# Reshaping a nanobody against a Photobacterium FAD-binding protein

Target, an FAD-binding FR-type domain-containing protein from Photobacterium: MERTITQSTTPFKFVSMEWLNAHTLSLKLQPERPYPYRAGQYLALPLPASQKSMPFSIASKPTLVEGQKGNDHAAIEIQIGGVLPNSDLALDIAQFRSHWLHQQSLFLGPAAGDAYFRETNNPITVIAGGSGFSYAKSVVLEALSQPDTSSITLYWGAKSLADLYEHEAMMALSKQHPQFEYVPVVESLSSKSKAKAGDATKLHQGKLLDIFFANTSLKEEQDIYLCGRYQMVQTAYQQIVAINPELANRVHSDALPPQSVREKNHV

Starting nanobody: QLQLVESGGGLVQAGGSLRLSCTASGSIPFMGWFRQGPGKEREFVASIDWGGRLIYYVDSVKGRFTISRDNAKNTLYLQMNSLKSEDTAVYYCAAKEGFSSGDYDHWGKGTRVTVSS

Structure prediction before any mutation:
Amino acid sequence: MERTITQSTTPFKFVSMEWLNAHTLSLKLQPERPYPYRAGQYLALPLPASQKSMPFSIASKPTLVEGQKGNDHAAIEIQIGGVLPNSDLALDIAQFRSHWLHQQSLFLGPAAGDAYFRETNNPITVIAGGSGFSYAKSVVLEALSQPDTSSITLYWGAKSLADLYEHEAMMALSKQHPQFEYVPVVESLSSKSKAKAGDATKLHQGKLLDIFFANTSLKEEQDIYLCGRYQMVQTAYQQIVAINPELANRVHSDALPPQSVREKNHV
Amino acid sequence: QLQLVESGGGLVQAGGSLRLSCTASGSIPFMGWFRQGPGKEREFVASIDWGGRLIYYVDSVKGRFTISRDNAKNTLYLQMNSLKSEDTAVYYCAAKEGFSSGDYDHWGKGTRVTVSS
């Protein structure tokens, strides 16, 4: 019989709840004890009205004093997408707001996930589909905090410009950091969106992976981080490895097996 | 298309045990078990991430059910001990492909568990 691992919880206080667009909520939480995690990890969020616990990417980065030193009380960010009116998830969000108003703590288990940021000198590419951006944000912010990362490129794809819910923030971050290139990709543009995009941004229209493969050389050693729908990640991985098999263990995603398992499957 | 196939359901006496299996056609980072009893809504039972670090149970099954996975076989398990008549349900395997919403994306067809008194 396999043994269940008992997990301890950490109390968190609510810091803010802000809508990033009509369907995506930013939730910022302050741990009451040190909460170690690595950029690109996730945690389970209890959703009582939905009667389940669900994994959510931690969209923030850990503090500079490494998450293991025990003095890190910095707030974390969770981005909750797909919130529809009158849904069970909307009721859970209302309960979080009630907890905030009554100064009640939220208890969260430890962070998990193996697709966390790798401390290398390699060029970094992050490919995010839709609300997979929460994972990408964590990795990009962590990479930018490293003194020896040579280049960072984010491809962020969505159906429409409105779904790029931190588009302006990524544009600003790219202007602030010459090593960071932000490549927004949308499947469609309305006439109003085209007018806005033409005035303010370098926006690609097309399929996310088509833009990525057209603009990225895969010949050099590099780290590639993938987040989004399962099929997009599988397609990207298969094509990356077909072009350069030596990258099989430099592609990181929660939708892929750990690299040790992948090495065995490619023998 | 990701496929999930459950097995291991059956008839068992109260206090007995069963082990459910769910074979996935590919690697999925987060999987869970749900159940739907007669005349009831589908309810969450347990979930597990790929590494086995995030494991969660509904309160009614804690201490009696154990979720686990064999990642080499792409197989999810639910060991059910000390079964009660209220555990009678169709059990569904579910998989979640992204960590930004509260919904599971893929579902199996279910396997029936009947607990007799």
């Amino acid at each position: 019989m396999e043994r269940t691992i008992t997990q301890s919880t950490t109390p968190f206080k609510f810091v803010s709840m802000e809508w990033l667009n009509a369907h995506t909520l930013s939730l910022k939480l302050q741990p009451e004890r040190p909460y170690p995690y690595r950029a690109g990890q996730y945690l389970a969020l209890p959703l009582p009205a939905s009667q389940k616990s669900m994994p959510f990417s931690i969209a923030s980065k850990p503090t500079l004093v490494e998450g293991q030193k025990g003095n890190d009380h910095a707030a974390i960010e969770i981005q909750i997408g797909g919130v529809l009116p009158n849904s069970d998830l909307a009721l859970d969000i209302a309960q979080f707001r009630s907890h905030w108003l009554h100064q009640q703590s939220l208890f969260l288990g430890p962070a998990a996930g193996d697709a966390y940021f790798r401390e290398t000198n390699n060029p970094i590419t992050v490919i995010a589909g839709g609300s997979g951006f929460s994972y990408a944000k964590s990795v990009v912010l962590e990479a930018l905090s490293q003194p020896d990362t040579s280049s960072i490129t984010l491809y962020w794809g969505a159906k429409s410009l409105a779904d790029l819910y931190e588009h302006e923030a990524m544009m600003a971050l790219s202007k602030q950091h010459p090593q960071f290139e932000y490549v927004p990709v949308v499947e469609s543009l309305s006439s109003k969106s085209k007018a806005k995009a033409g005035d303010a941004t370098k926006l690609h229209q097309g399929k996310l992976l088509d833009i990525f493969f057209a603009n990225t050389s895969l010949k050099e050693e590099q780290d590639i981080y993938l987040c989004g729908r399962y099929q997009m990640v599988q397609t990207a991985y298969q094509q990356i490895v077909a072009i350069n098999p030596e990258l099989a263990n430099r592609v990181h995603s929660d939708a892929l097996p750990p690299q040790s398992v992948r090495e065995k499957n490619h023998v | 298309q990701l496929q999930l196939v459950e097995s291991g359901g059956g008839l068992v006496q109260a206090g007995g045990s069963l082990r459910l299996s769910c074979t996935a056609s590919g690697s999925i980072p987060f999987m869970g078990w749900f159940r739907q009893g007669p005349g009831k809504e589908r309810e969450f039972v347990a979930s597990i991430d790929w590494g086995g670090r995030l494991i969660y149970y509904v309160d009614s099954v804690k201490g009696r059910f154990t979720i686990s996975r064999d990642n080499a076989k792409n197989t999810l398990y639910l060991q059910m001990n000390s079964l009660k008549s209220e555990d009678t349900a169709v059990y569904y395997c579910a998989a979640k492909e992204g960590f930004s919403s509260g919904d599971y994306d893929h579902w199996g067809k279910g396997t029936r568990v009947t607990v007799s008194s």

At the site, binder Phe99 lies against target Tyr42, Pro55, Phe56 and Asp254, and its backbone hydrogen-bonds to that of target Ser57. Nearby, binder Glu97 meets target Arg229 and Tyr230, while binder Lys96 and Tyr104 rest on target Met54. Residues are numbered sequentially along each chain, not by an antibody scheme.

All structures and binding effects here are computed predictions, not measurements.

## 1. Positions 50, 97, 99 and 100

Q: What happens with tyrosine in place of Trp50, aspartate in place of Glu97, histidine in place of Phe99 and proline in place of Ser100?

A: Predicted binding is far weaker than for the parent, here the starting nanobody. The binder shifts, bringing His99 against target Ser131, Gly132 and Cys227, and Pro100 against target Tyr42 and Pro55. Proline has neither a hydroxyl nor a backbone NH, and serine's hydrogen bonds to target Gly81 and Ser131 disappear.

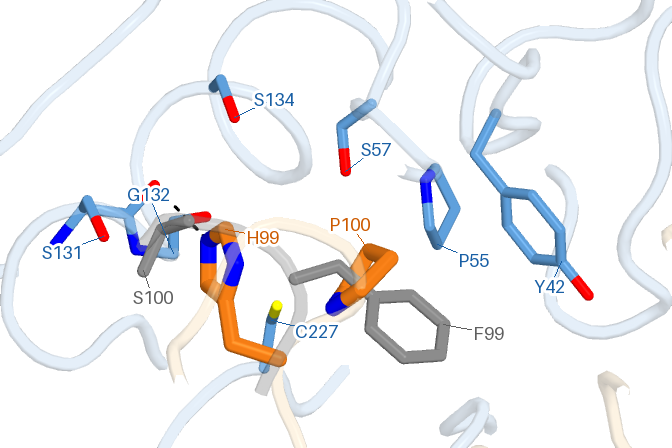
Histidine in place of Phe99 and proline in place of Ser100 near target Tyr42 and Ser131, with the old binder overlaid on the new pose (old side chains gray, new orange, target blue). These views use one predicted model apiece and draw its polar contacts as dashes; the text follows the consensus of the predictions, so the two can differ.

## 2. Position 50

Q: What does tyrosine in place of Trp50 do alone?

A: The modelled interface improves, and this mutant becomes the parent. Tryptophan touches target Pro257 and Pro258, whereas the smaller tyrosine keeps only Pro258. The contacts do not explain the gain, but it suggests that the previous mutant suffers from its other changes.

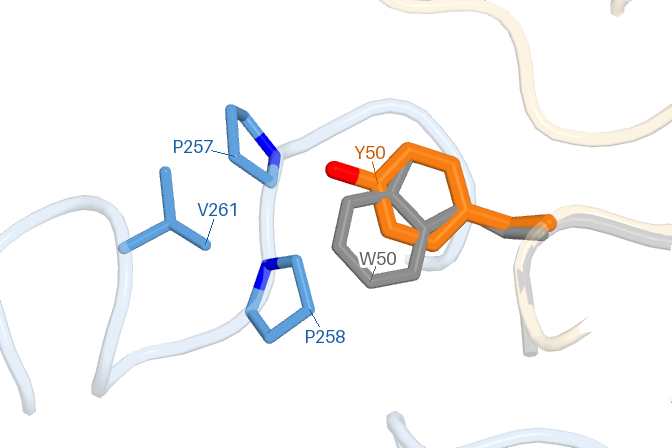
Tyrosine in place of Trp50, beside target Pro257, Pro258 and Val261.

## 3. Positions 102 and 103

Q: How do valine in place of Gly102 and threonine in place of Asp103 fare?

A: The pair is predicted to be beneficial and is carried forward. Val102 trades glycine's backbone hydrogen bond to target Lys52 for nonpolar contact with target Phe56 and Leu89. Asp103 only grazes the target, and Thr103 makes no lasting contact. Covering the hydrophobic patch may help, though neither change is tested alone.

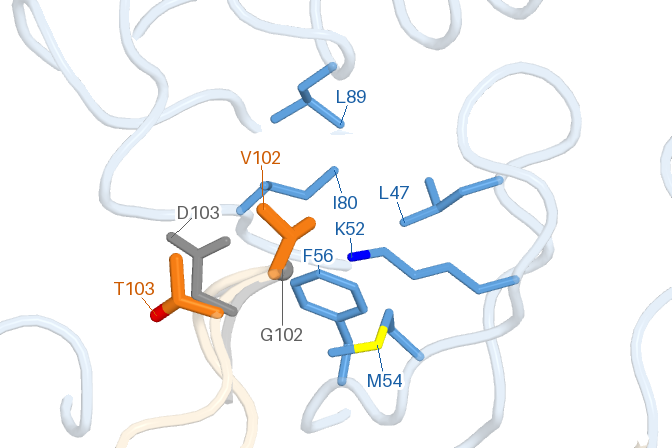
Valine in place of Gly102 and threonine in place of Asp103, near target Lys52, Phe56 and Leu89.

## 4. Positions 30 and 99

Q: What follows from tryptophan in place of Phe30 and asparagine in place of Phe99?

A: This mutant scores far below the parent and cannot be placed reliably on the target. Both phenylalanines touch target Pro55 in the parent. A small polar amide may suit that nonpolar surface poorly, or tryptophan may crowd it.

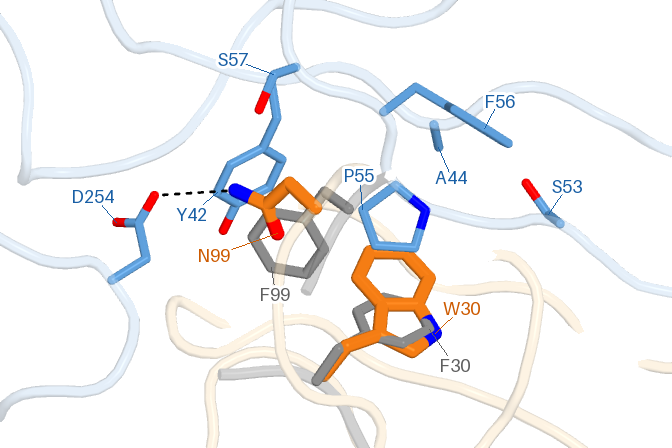
Asparagine in place of Phe99 and tryptophan in place of Phe30, with target Tyr42, Pro55 and Phe56.

## 5. Positions 96, 99, 100 and 104

Q: What about isoleucine in place of both Lys96 and Phe99, with phenylalanine in place of both Ser100 and Tyr104?

A: The result is a much poorer predicted binder, with no dependable binding geometry. The changes remove the ring lying against target Tyr42 and the hydroxyl bonding to target Ser131, and alter both side chains on target Met54. Their effects cannot be separated.

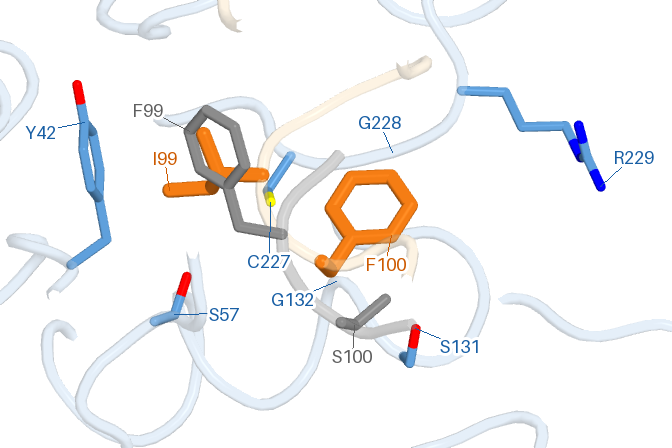
Isoleucine in place of Phe99 and phenylalanine in place of Ser100, with target Tyr42, Ser57 and Ser131.

## 6. Position 51

Q: What is the effect of arginine in place of Gly51?

A: It is predicted to be strongly deleterious. Glycine has no persistent target contact, while arginine forms a salt bridge with target Asp114. Meanwhile, binder Phe99 loses target Asp254 and leans on target Ser57. The loop may need glycine's flexibility more than it benefits from a charge pair.

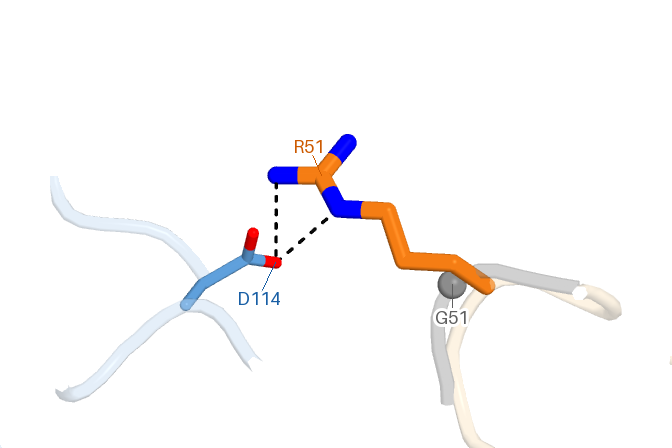
Arginine in place of Gly51, with target Asp114.

## 7. Positions 101 and 104

Q: How does the binder respond to histidine in place of Ser101 and valine in place of Tyr104?

A: Predicted binding is weaker. Histidine, like serine, only brushes the surface around target Phe56 and Gly81. The shorter valine gives up tyrosine's contact with target Met54, a plausible source of the decline.

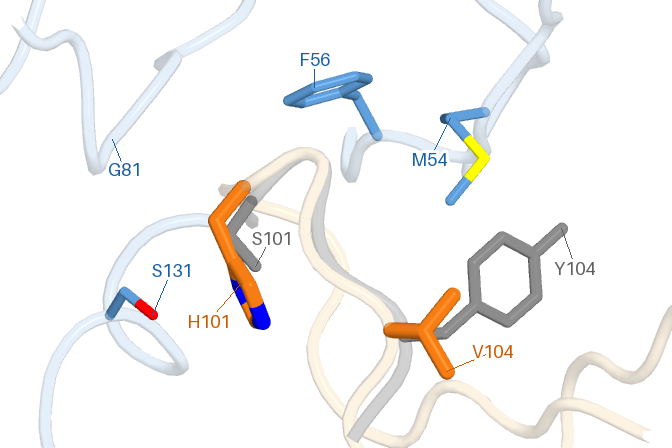
Histidine in place of Ser101 and valine in place of Tyr104, near target Met54, Phe56 and Gly81.

## 8. Positions 97 and 99

Q: What comes of aspartate in place of Glu97 and leucine in place of Phe99?

A: The modelled interface deteriorates sharply. Asp97 gains a salt bridge with target Arg229, but Leu99 loses target Phe56 and the backbone bond to target Ser57. Binder Ser100 also loses its bonds to target Gly81 and Ser131, suggesting that hydrophobicity alone at position 99 does not seat this loop.

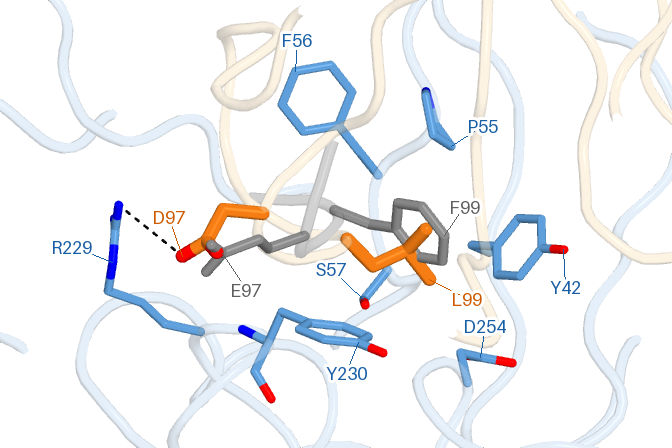
Leucine in place of Phe99 and aspartate in place of Glu97, with target Phe56, Ser57 and Arg229.

## 9. Position 49

Q: What does phenylalanine in place of Asp49 do?

A: The mutant scores far below the parent, and its placement is uncertain. Aspartate touches and hydrogen-bonds to target Tyr42. A phenyl ring cannot make that bond and may be too bulky here.

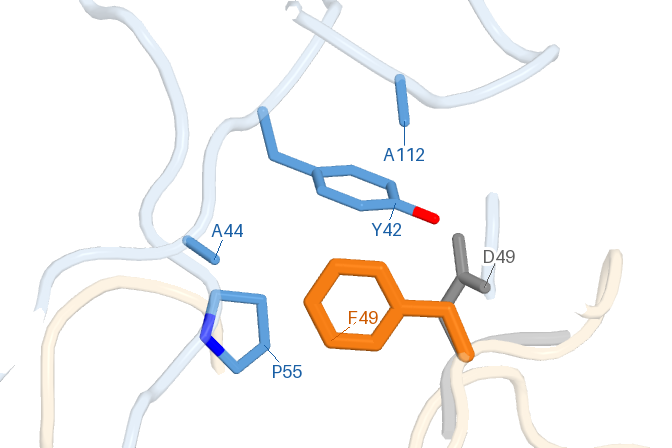
Phenylalanine in place of Asp49, near target Tyr42, Ala44 and Pro55.

## 10. Position 104

Q: How does alanine in place of Tyr104 compare with the parent?

A: Predicted binding is much weaker. Alanine, like valine earlier, loses contact with target Met54. Aromatic rings associate well with methionine, and this single change suggests that the pairing matters.

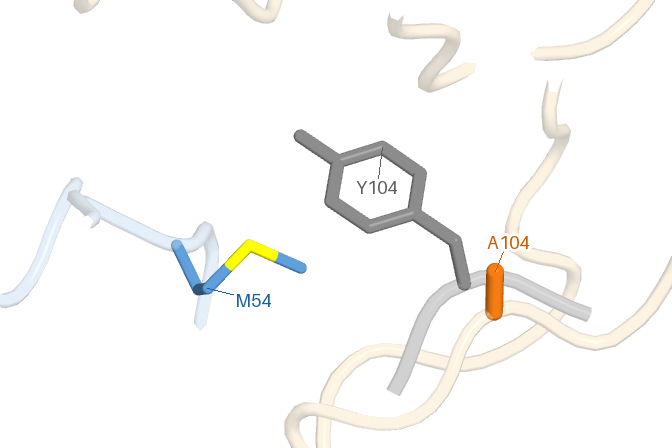
Alanine in place of Tyr104, with target Met54.

## 11. Positions 99 and 100

Q: What if isoleucine in place of Phe99 and phenylalanine in place of Ser100 are the only changes?

A: Together they are predicted to be highly deleterious. The binder repositions, with Phe100 taking over target Tyr42, Pro55 and Phe56, and Ile99 retaining only target Tyr42. The loop's hydrogen bonds to target Ser57, Gly81 and Ser131 vanish, so a ring supplied from the neighbouring position seems to be no substitute.

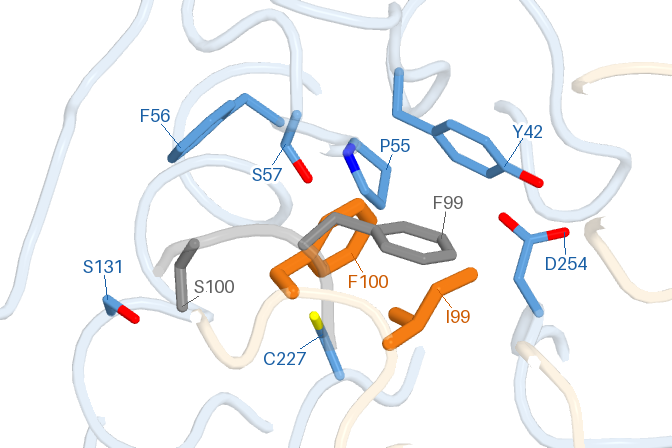
Phenylalanine in place of Ser100 and isoleucine in place of Phe99, with target Tyr42, Pro55 and Phe56.

## 12. Positions 96, 97, 98 and 102

Q: What happens with isoleucine in place of Lys96, aspartate in place of both Glu97 and Gly98, and glycine in place of Val102?

A: This mutant is a better predicted binder and becomes the parent. Both aspartates form salt bridges with target Arg229. Asp98 also hydrogen-bonds to target Ser131, whereas Gly98 has no stable contact. Ile96 keeps lysine's contacts with target Met54 and Pro55. The restored Gly102 gives up target Phe56 and Leu89 and regains its bond to target Lys52. A more negative loop plausibly complements the arginine, but no single change can be credited.

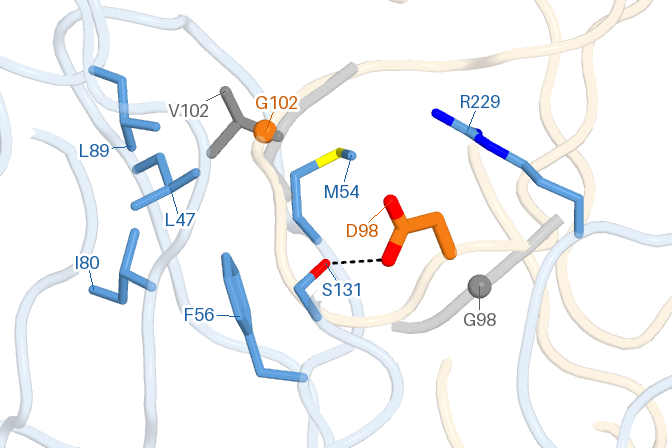
Glycine in place of Val102 and aspartate in place of Gly98, with target Phe56, Ser131 and Arg229.

## 13. Positions 26, 50, 55 and 99

Q: How do leucine in place of Gly26, phenylalanine in place of Tyr50, tyrosine in place of Ile55 and tryptophan in place of Phe99 fare?

A: The modelled interface deteriorates greatly. Leu26 finds no lasting partner, Phe50 keeps target Pro258, and Tyr55 settles against target Gln7. Trp99 loses target Pro55, Phe56 and the Ser57 backbone bond, perhaps because its ring system is too large.

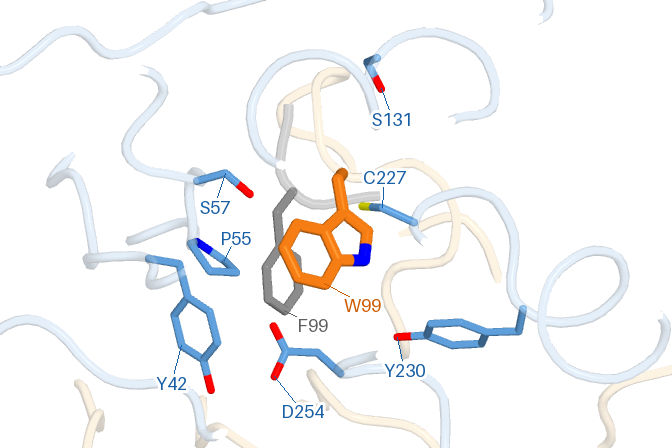
Tryptophan in place of Phe99, with target Tyr42, Pro55 and Asp254.

## 14. Positions 27, 56, 99 and 102

Q: What about isoleucine in place of Ser27, alanine in place of Tyr56, tyrosine in place of Phe99 and glutamate in place of Gly102?

A: The combination scores far below the parent. Ile27 keeps target Pro257, Ala56 scarcely reaches target Ser53, and Glu102 adds contacts with target Phe56, Gly81 and Leu89. Tyr99 loses the same contacts as tryptophan, and binder Ser100 loses its bond to target Gly81. Even an added hydroxyl may unseat the loop, though the other changes could contribute.

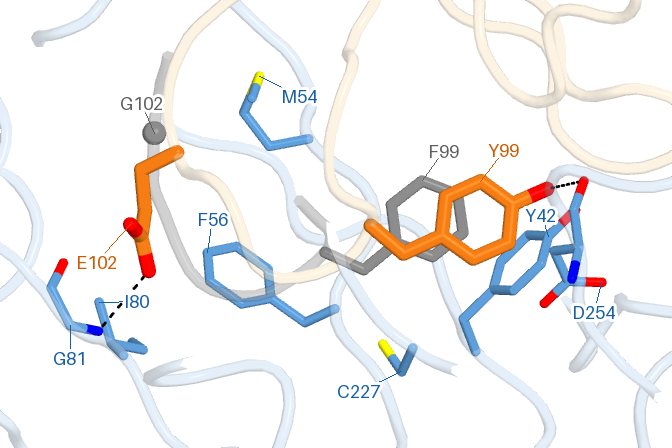
Tyrosine in place of Phe99 and glutamate in place of Gly102, with target Tyr42, Phe56 and Gly81.

## What the predictions favor

Mutant 12 is the best overall, a far better predicted binder than the start, from which it differs by Tyr50, Ile96, Asp97, Asp98 and Thr103. Its interface is modelled with confidence.

Its sequence: QLQLVESGGGLVQAGGSLRLSCTASGSIPFMGWFRQGPGKEREFVASIDYGGRLIYYVDSVKGRFTISRDNAKNTLYLQMNSLKSEDTAVYYCAAIDDFSSGTYDHWGKGTRVTVSS

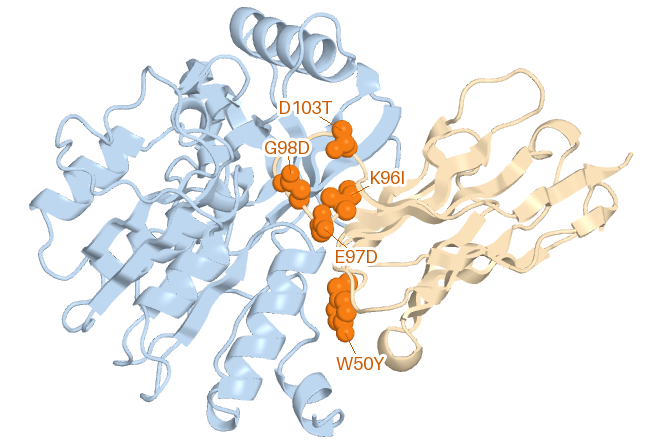
The final complex, with the target pale blue, the binder pale orange and side chains that differ from the start as orange spheres.

The predictions favor phenylalanine at binder position 99, against target Tyr42, Pro55 and Phe56, with Ser100 bonding to target Gly81 and Ser131. Every mutant replacing Phe99 scores far below its parent, although each also carries other changes.

Around this core, single changes support binder Asp49 for its bond to target Tyr42, Tyr104 for its ring on target Met54, glycine at 51, and tyrosine over tryptophan at 50. Acidic residues at 97 and 98 facing target Arg229, with nonpolar Ile96, are favored as part of a group.

The predictions argue against a bulky ring at 49, arginine at 51, a small side chain at 104, and new contacts that come at the cost of backbone bonds to target Ser57 and Gly81.